# A nanobody against a cyanobacterial VOC domain: reading the interface, substitution by substitution

The target is a VOC domain-containing protein from Cyanophyceae, possibly one domain of a longer protein. The binder is a nanobody (VHH). Residues are numbered sequentially along each chain shown, not by an antibody scheme.

Target sequence: MLPNPQPRFSGGSNIALKIPRFRFAKTVAFYRDTLRLPYLGQRDTSHVFQFGAMRLWLDEVPHYSQADVWLELSTNDLEGAVAYLTAAQTPVRDELEPLGDFRGHWISDPSGVVHLLSQNEEAQTV

Starting nanobody: QVQLVESGGGLVQAEGSLRLSCLVSGDMFEYSPAGWYRQAPGKQREFVARIRAGGITTYADSVRGRFTISKDNSKKTLYLQMGSLQPEDTAVYYCRLDEWIPYWGQGTQVTVSS

In silico complex, binder last:
């Protein structure tokens, strides 16, 4: 295997707001009714809004005591990115949520902010 | 769960045409980017075409001018009109819907004979 260039990273197009159950309905109403952001509909229990150039996903988490923010990164080389990040002491956190067959991994930054690291499928080369 | 079902593949002679369809079960189809990819035997899956919100389209260089992507939001259906088909277009064609985690169909075979 030839050595590849250092993986490239960019910000993704999605933000998830992980919201405690006791605040979830109020928070959905805030974005939908108070701010009146464009509402894109529902996926399972998540409510999705257009948020500038991004999508904002409001996810209910039954046992949280406070809200949390999960971000997205995109990479041109997912396998290389995982190896690179592991060497830089940023291990995979896939125990956080199942991803199934999706080409991606969860990671945390040094402050504990969760990011979905995903493969940019338009940039693939053979 | 979102499900994508491709149809319209088959055997066609070179220079022929084919129209692929992808029926999408999902409530965000109108606002989600969607596209077509293909995988020939022994090769990696490659990008073919994509349509974004607002109708903006992007094509791989190898199909530009021959293929047209479109969608019908009321029928929740994504289309790929393929013209001037050549044997190198032979592949399994997959549709893809880009919500946060993208969804893939199971594929439809397109075979172009000389």
């Amino acid at each position: 295997m030839l050595p590849n260039p250092q993986p490239r990273f960019s910000g993704g197009s999605n933000i998830a707001l992980k919201i405690p159950r006791f605040r979830f309905a109020k928070t959905v109403a805030f974005y939908r009714d108070t701010l009146r952001l464009p509402y894109l509909g529902q996926r399972d229990t998540s409510h999705v809004f257009q948020f500038g150039a991004m999508r904002l996903w409001l996810d209910e988490v039954p046992h949280y005591s406070q809200a949390d923010v999960w971000l997205e990164l995109s990479t041109n080389d997912l396998e290389g990115a995982v190896a690179y990040l592991t060497a830089a002491q940023t291990p995979v956190r896939d125990e956080l949520e199942p991803l199934g067959d999706f080409r991606g991994h969860w990671i945390s930054d040094p402050s504990g902010v969760v990011h979905l690291l995903s493969q940019n499928e338009e940039a693939q080369t053979v | 769960q979102v499900q994508l079902v491709e149809s319209g593949g088959g055997l066609v002679q070179a220079e022929g045409s084919l129209r692929l369809s992808c029926l999408v079960s999902g409530d965000m189809f109108e606002y989600s980017p969607a596209g077509w990819y293909r995988q020939a035997p022994g090769k990696q899956r490659e990008f073919v075409a994509r349509i974004r919100a607002g109708g903006i389209t992007t094509y791989a260089d190898s199909v530009r001018g021959r293929f047209t992507i479109s969608k019908d939001n009321s029928k929740k259906t994504l289309y790929l009109q393929m013209g001037s088909l050549q044997p190198e277009d032979t592949a399994v064609y997959y549709c893809r819907l880009d919500e946060w985690i993208p969804y893939w169909g199971q594929g439809t075979q397109v075979t172009v004979s000389s």

## The site and the starting contacts

In the starting model, CDR3 supplies the centre of the interface. Binder W100 sits among target N14, I15, A16, W57 and L116 and hydrogen-bonds to target E72. Beside it, binder E99 forms a salt bridge with target R43 and lies against W57. In CDR1, D27 also pairs with R43 and hydrogen-bonds to the backbone of Q42, while M28 rests on V48 and W57. In CDR2, R50 forms a salt bridge with target E122.

Everything here is computed, not measured: a structure prediction model supplies the poses, and its interface score, not an assay, decides each outcome. Each design is compared with the reference, the best design so far, and replaces it only if it is predicted to be better.

## CDR1 and CDR2: positions 31, 32 and 52

The first design carries S32L/R52P, one substitution in CDR1 and one in CDR2. Its predicted affinity is lower than the reference's. S32 lies at the edge of target R55, and R52 only grazes E122. The variant has no reliable pose, so its new contacts can't be read. A likely factor is that both substitutions remove polar groups beside charged target residues, but the two aren't separated.

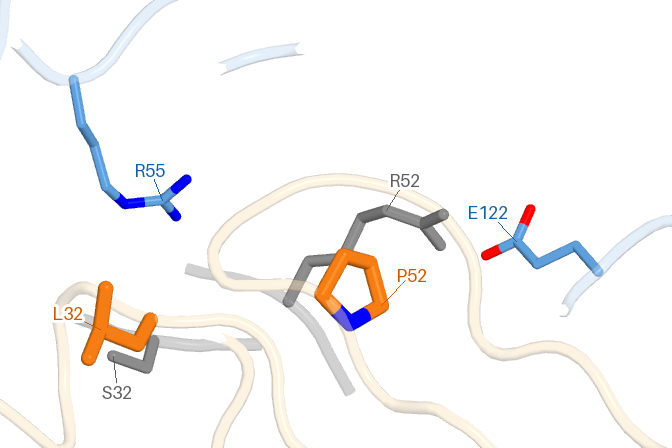
Close-up of S32L/R52P, with the old side chains in gray, the new ones in orange and target residues R55 and E122 in blue. In every panel, a dashed line is a polar contact in that particular model; the text counts only contacts that most of the models share.

The next design, Y31R/R52W, again pairs CDR1 with CDR2. The modelled interface deteriorates, and the reference stays. Y31 lies against target L40, a greasy contact that a charged arginine probably serves less well. R52W also gives up a positive charge near E122. The model doesn't settle on a pose, so the blame can't be divided.

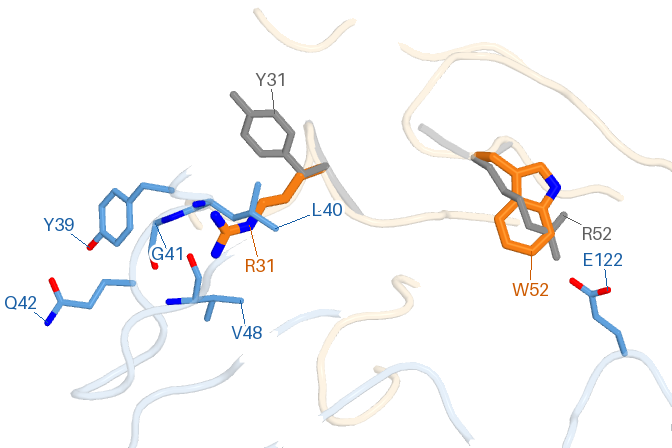
Close-up of Y31R/R52W, laid onto the earlier design's pose, with target residues Y39, L40, G41, Q42, V48 and E122.

## The acidic residues: positions 27 and 99

D27E/E99D changes the length of two acidic side chains, one in CDR1 and one in CDR3, and keeps both charges. The modelled interaction becomes far stronger, and both substitutions carry forward into the new reference. E27 keeps the hydrogen bond to the backbone of Q42 and now also lies along G41 and Q42, while its own backbone bonds to R43. D99 keeps the salt bridge with R43 and the contact with W57. Around them, S32 gains a hydrogen bond to R43, and V2 gains a backbone hydrogen bond to D44. The likely benefit is a better fit of side-chain length around R43, though this design can't say which substitution matters more.

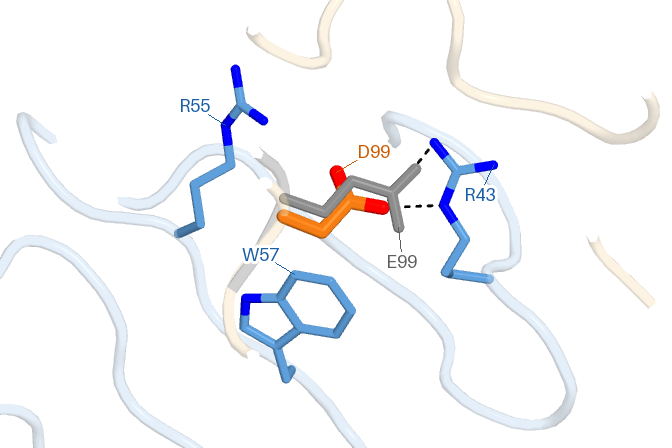
Close-up of E99D, with target residues R43, R55 and W57.

E27L then replaces the new glutamate with a greasy side chain of similar size. Predicted affinity falls sharply. This is a single substitution, so the loss belongs to position 27. Leucine's side chain can't make the hydrogen bond that E27 makes to the backbone of Q42, which probably explains much of the drop, although the variant's own pose is too uncertain to show what replaces it.

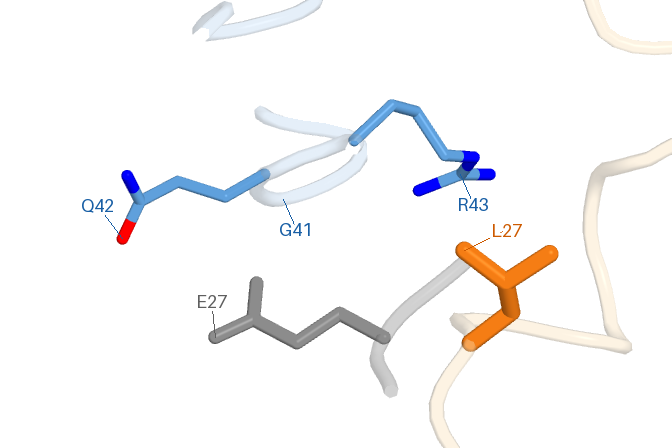
Close-up of E27L, with target residues G41, Q42 and R43.

## The CDR1 contact surface and the CDR2 arginine: positions 27, 28 and 50

M28T/R50F alters CDR1 and CDR2 together, and the modelled interface deteriorates badly. In the reference, M28 covers target L40, G41, R43 and V48, while R50 forms salt bridges with E121 and E122. Threonine is smaller than methionine, and phenylalanine has no charge to offer the two glutamates. Either loss could plausibly hurt, but the pose is unreliable and the two remain entangled.

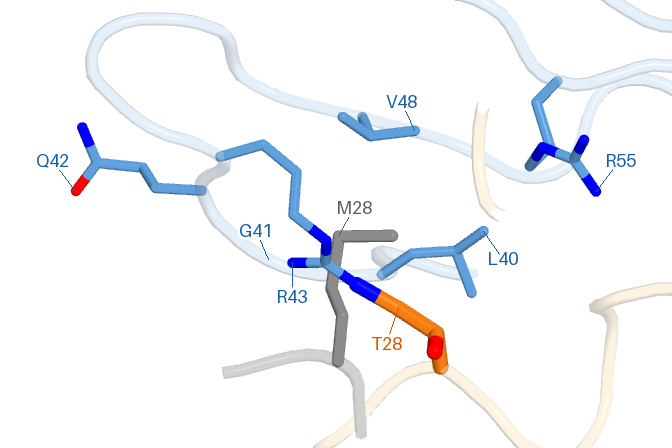
Close-up of M28T, with target residues L40, G41, Q42, R43, V48 and R55.

E27R/R50M reverses the charge at position 27 and removes it at position 50. The modelled interaction is far weaker, and the reference stands. Arginine at 27 would put a positive charge close to target R43, and methionine can't pair with E121 or E122. Charge is therefore the probable problem, though no confident placement shows how the new side chains sit.

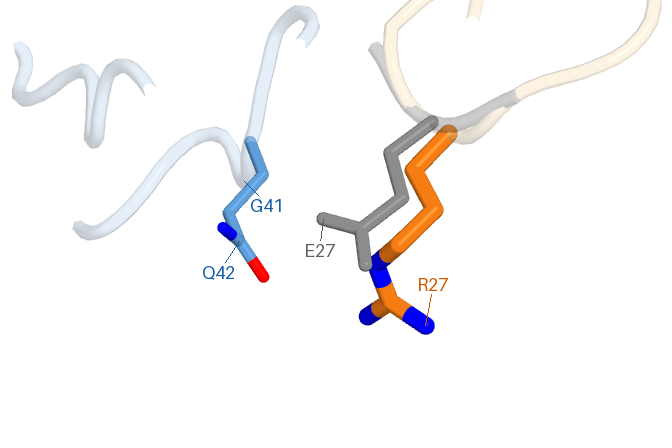
Close-up of E27R, laid onto the earlier design's pose, with target residues G41 and Q42.

## The edge of the interface: positions 33, 96, 28 and 58

P33N/R96P touches CDR1 and CDR3, and predicted affinity drops. Here the pose can be read, and it has shifted. N33, like P33 before it, makes only slight contact with R55. P96 has no steady contact, whereas R96 held a salt bridge with target E121. E27 loses its side-chain contacts with Q42, and a new salt bridge between binder R45 and target D101 doesn't make up the difference. The lost charge pair at 96 is a reasonable suspect, but the substitutions were made together.

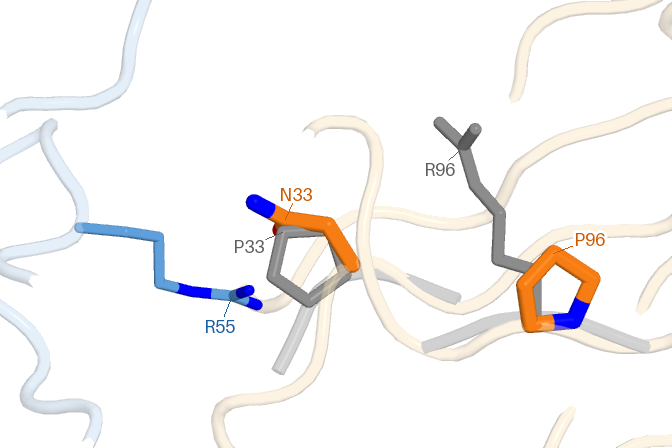
Close-up of P33N/R96P, with the old binder laid onto the new pose and target residue R55 shown.

M28N/T58R places a polar side chain in CDR1 and a positive one in CDR2. The result is a much poorer modelled interface. T58 lies just at the edge of E122, so an added arginine might look attractive there, yet the combination fails to give a confident pose. Asparagine is shorter and more polar than M28, which probably suits the surface around L40 and V48 less well.

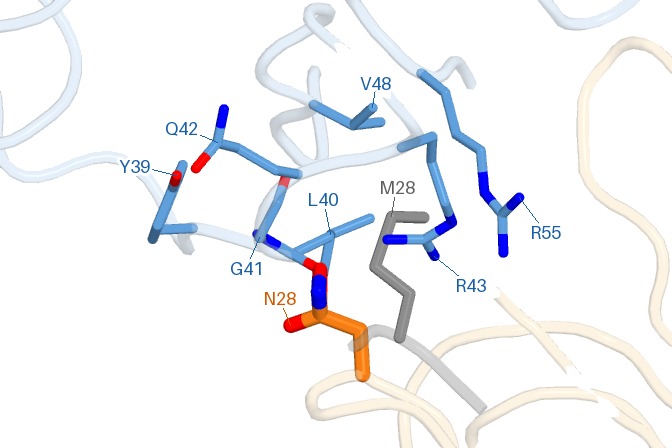
Close-up of M28N, with target residues Y39, L40, G41, Q42, R43, V48 and R55.

M28F/R52G keeps position 28 greasy but makes it aromatic, and strips the side chain from position 52. Predicted affinity is again far lower. In the reference, R52 forms a salt bridge with E122, which glycine can't do. That loss likely contributes; whether phenylalanine also does harm is hidden by the pairing and by the uncertain pose.

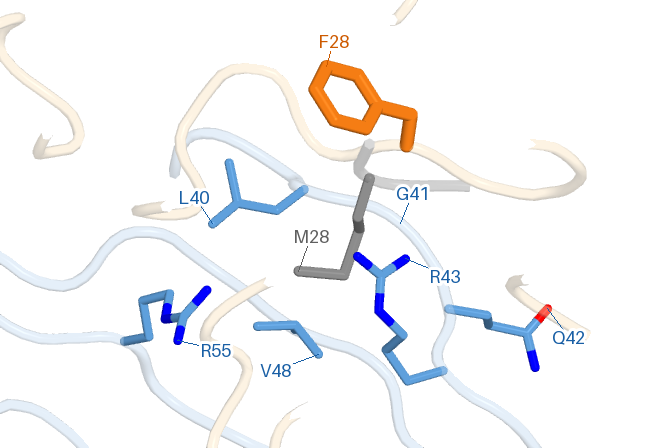
Close-up of M28F, with target residues L40, G41, Q42, R43, V48 and R55.

## Around R43 and D44: positions 32, 97 and 103

S32T/L97I makes two conservative changes, in CDR1 and CDR3. The modelled interface improves, and both substitutions carry forward. The contacts don't explain why: T32 loses the hydrogen bond S32 made to R43, I97 touches R43 as lightly as L97 did, and the backbone bonds from V2 to D44 and from Y31 to R55 disappear. Only a backbone bond from D98 to R55 is gained. The gain belongs to the pair.

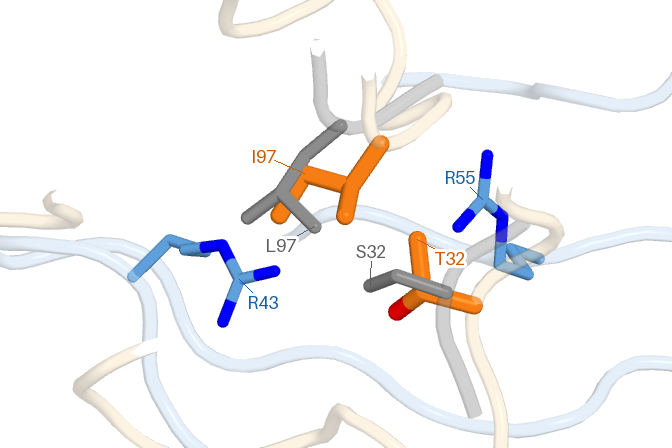
Close-up of S32T/L97I, with target residues R43 and R55.

Y103R, in CDR3, is a single substitution, and it makes the modelled interaction stronger still. It joins the reference. Y103 made little contact with R43; R103 forms a salt bridge with target D44, and this pairing of opposite charges is the likely source of the gain. T32 now hydrogen-bonds to R43, V2 regains its backbone bond to D44, and R50 pairs with E121.

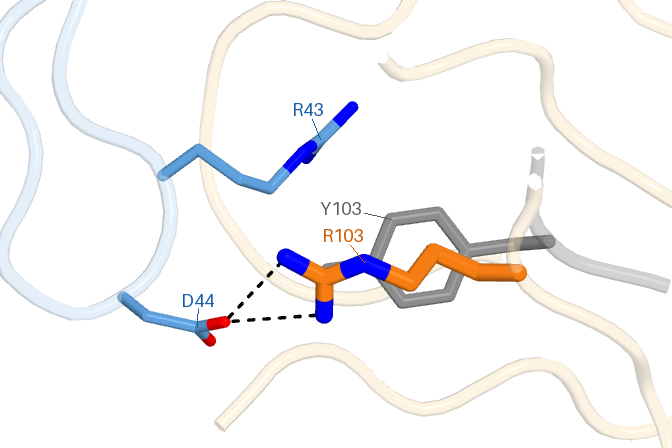
Close-up of Y103R, with target residues R43 and D44.

## Beyond the contact surface: position 59

Y59H, in CDR2, leaves predicted affinity essentially unchanged, so the reference is kept. Neither tyrosine nor histidine makes steady contact with the target, which fits the flat result.

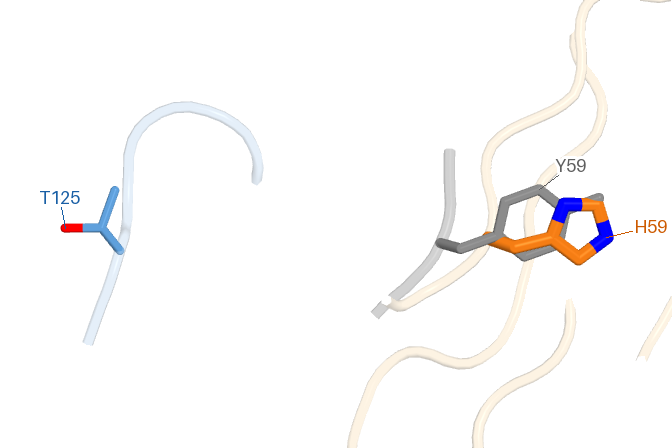
Close-up of Y59H, with target residue T125.

## Testing the acids again: positions 99, 27 and 28

D99A removes the CDR3 acid, and the modelled interface collapses to a far worse one. D99 forms a salt bridge with R43 and lies against W57. Alanine has no charge to pair with the arginine, the probable reason for the loss, and no confident pose remains.

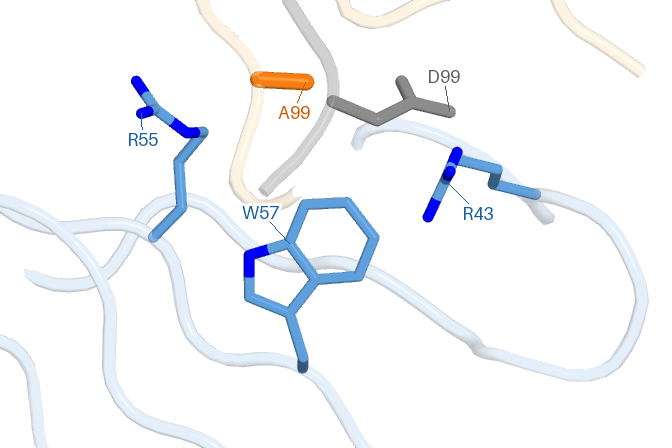
Close-up of D99A, with target residues R43, R55 and W57.

D99E keeps the charge but lengthens the side chain. Predicted affinity is still far lower. E99 retains the salt bridge with R43 and the contact with W57, so those contacts alone don't account for the result. Nearby, T32 loses its bond to R43, D98 loses its backbone bond to R55, and W100 moves off W70. The extra length probably disturbs the neighbours.

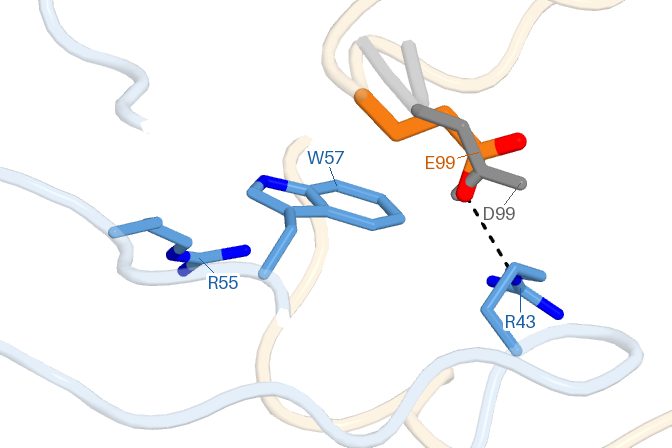
Close-up of D99E, with target residues R43, R55 and W57.

E27D/M28F shortens the CDR1 acid and puts an aromatic ring beside it. The modelled interaction weakens greatly, despite a readable pose with many contacts intact. D27 keeps its hydrogen bond to the backbone of Q42 but no longer lies against G41 and Q42. F28 still covers L40, G41, R43 and V48. R103 ends up near R43, where like charges probably repel. The two substitutions can't be ranked.

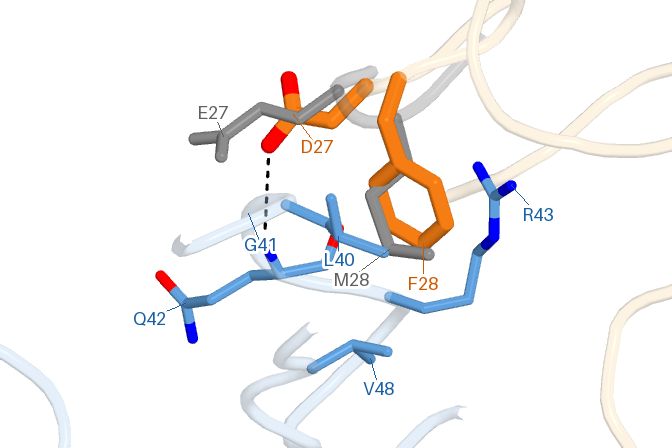
Close-up of E27D/M28F, with target residues L40, G41, Q42, R43 and V48.

## CDR1 meets CDR3: positions 32 and 98

T32V/D98E swaps a hydroxyl for a methyl group in CDR1 and lengthens an acid in CDR3. The outcome is a far worse predicted interface, and the reference holds. Valine nearly matches threonine in size but can't hydrogen-bond to R43, a plausible cause. D98 bonds to R55 through its backbone, so D98E doesn't directly remove that group. The pose is unreliable and the effects stay joined.

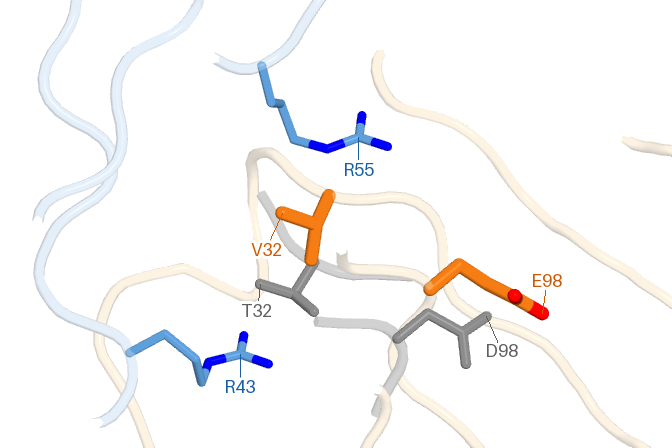
Close-up of T32V/D98E, with target residues R43 and R55.

## The best design

The best design is the Y103R reference, which carries D27E, S32T, L97I, E99D and Y103R. Its predicted affinity is far higher than the starting nanobody's, and its modelled interface is confident. Whether it binds in reality is unknown.

Final nanobody: QVQLVESGGGLVQAEGSLRLSCLVSGEMFEYTPAGWYRQAPGKQREFVARIRAGGITTYADSVRGRFTISKDNSKKTLYLQMGSLQPEDTAVYYCRIDDWIPRWGQGTQVTVSS

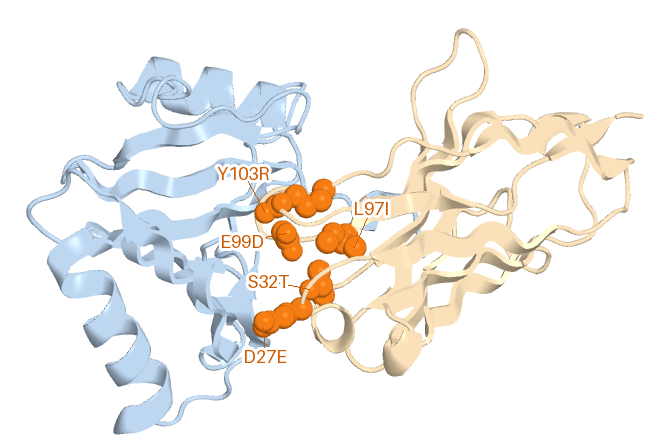
The whole final complex, with the target in pale blue, the binder in pale orange and the side chains that differ from the start as orange spheres.

## What this target wants from a binder

The predictions favor acids of specific length around target R43. At position 99, aspartate is the clearest preference: alanine and glutamate each do far worse alone. At position 27, glutamate is favored; leucine alone is far worse, while arginine and aspartate fail only in company.

Position 28 favors methionine over L40, G41 and V48. Threonine, asparagine and phenylalanine all accompany large losses, but never alone. At 32, a small side chain with a hydroxyl looks suitable, again from paired substitutions.

Target E121 and E122 call for positive charge, supplied by R50, R52 and R96. Replacing any of these accompanies a loss, though none is tested alone. Target D44 favors arginine at 103, which a single substitution supports. W100 fills the central pocket in the model, but it is never varied, so its importance is inferred from contacts only.

The predictions advise against removing charges that face an opposite charge, placing positive groups near R43, and assuming that a preserved salt bridge means a preserved interface. Position 59, away from the contacts, offers little to gain or lose in the one change tried.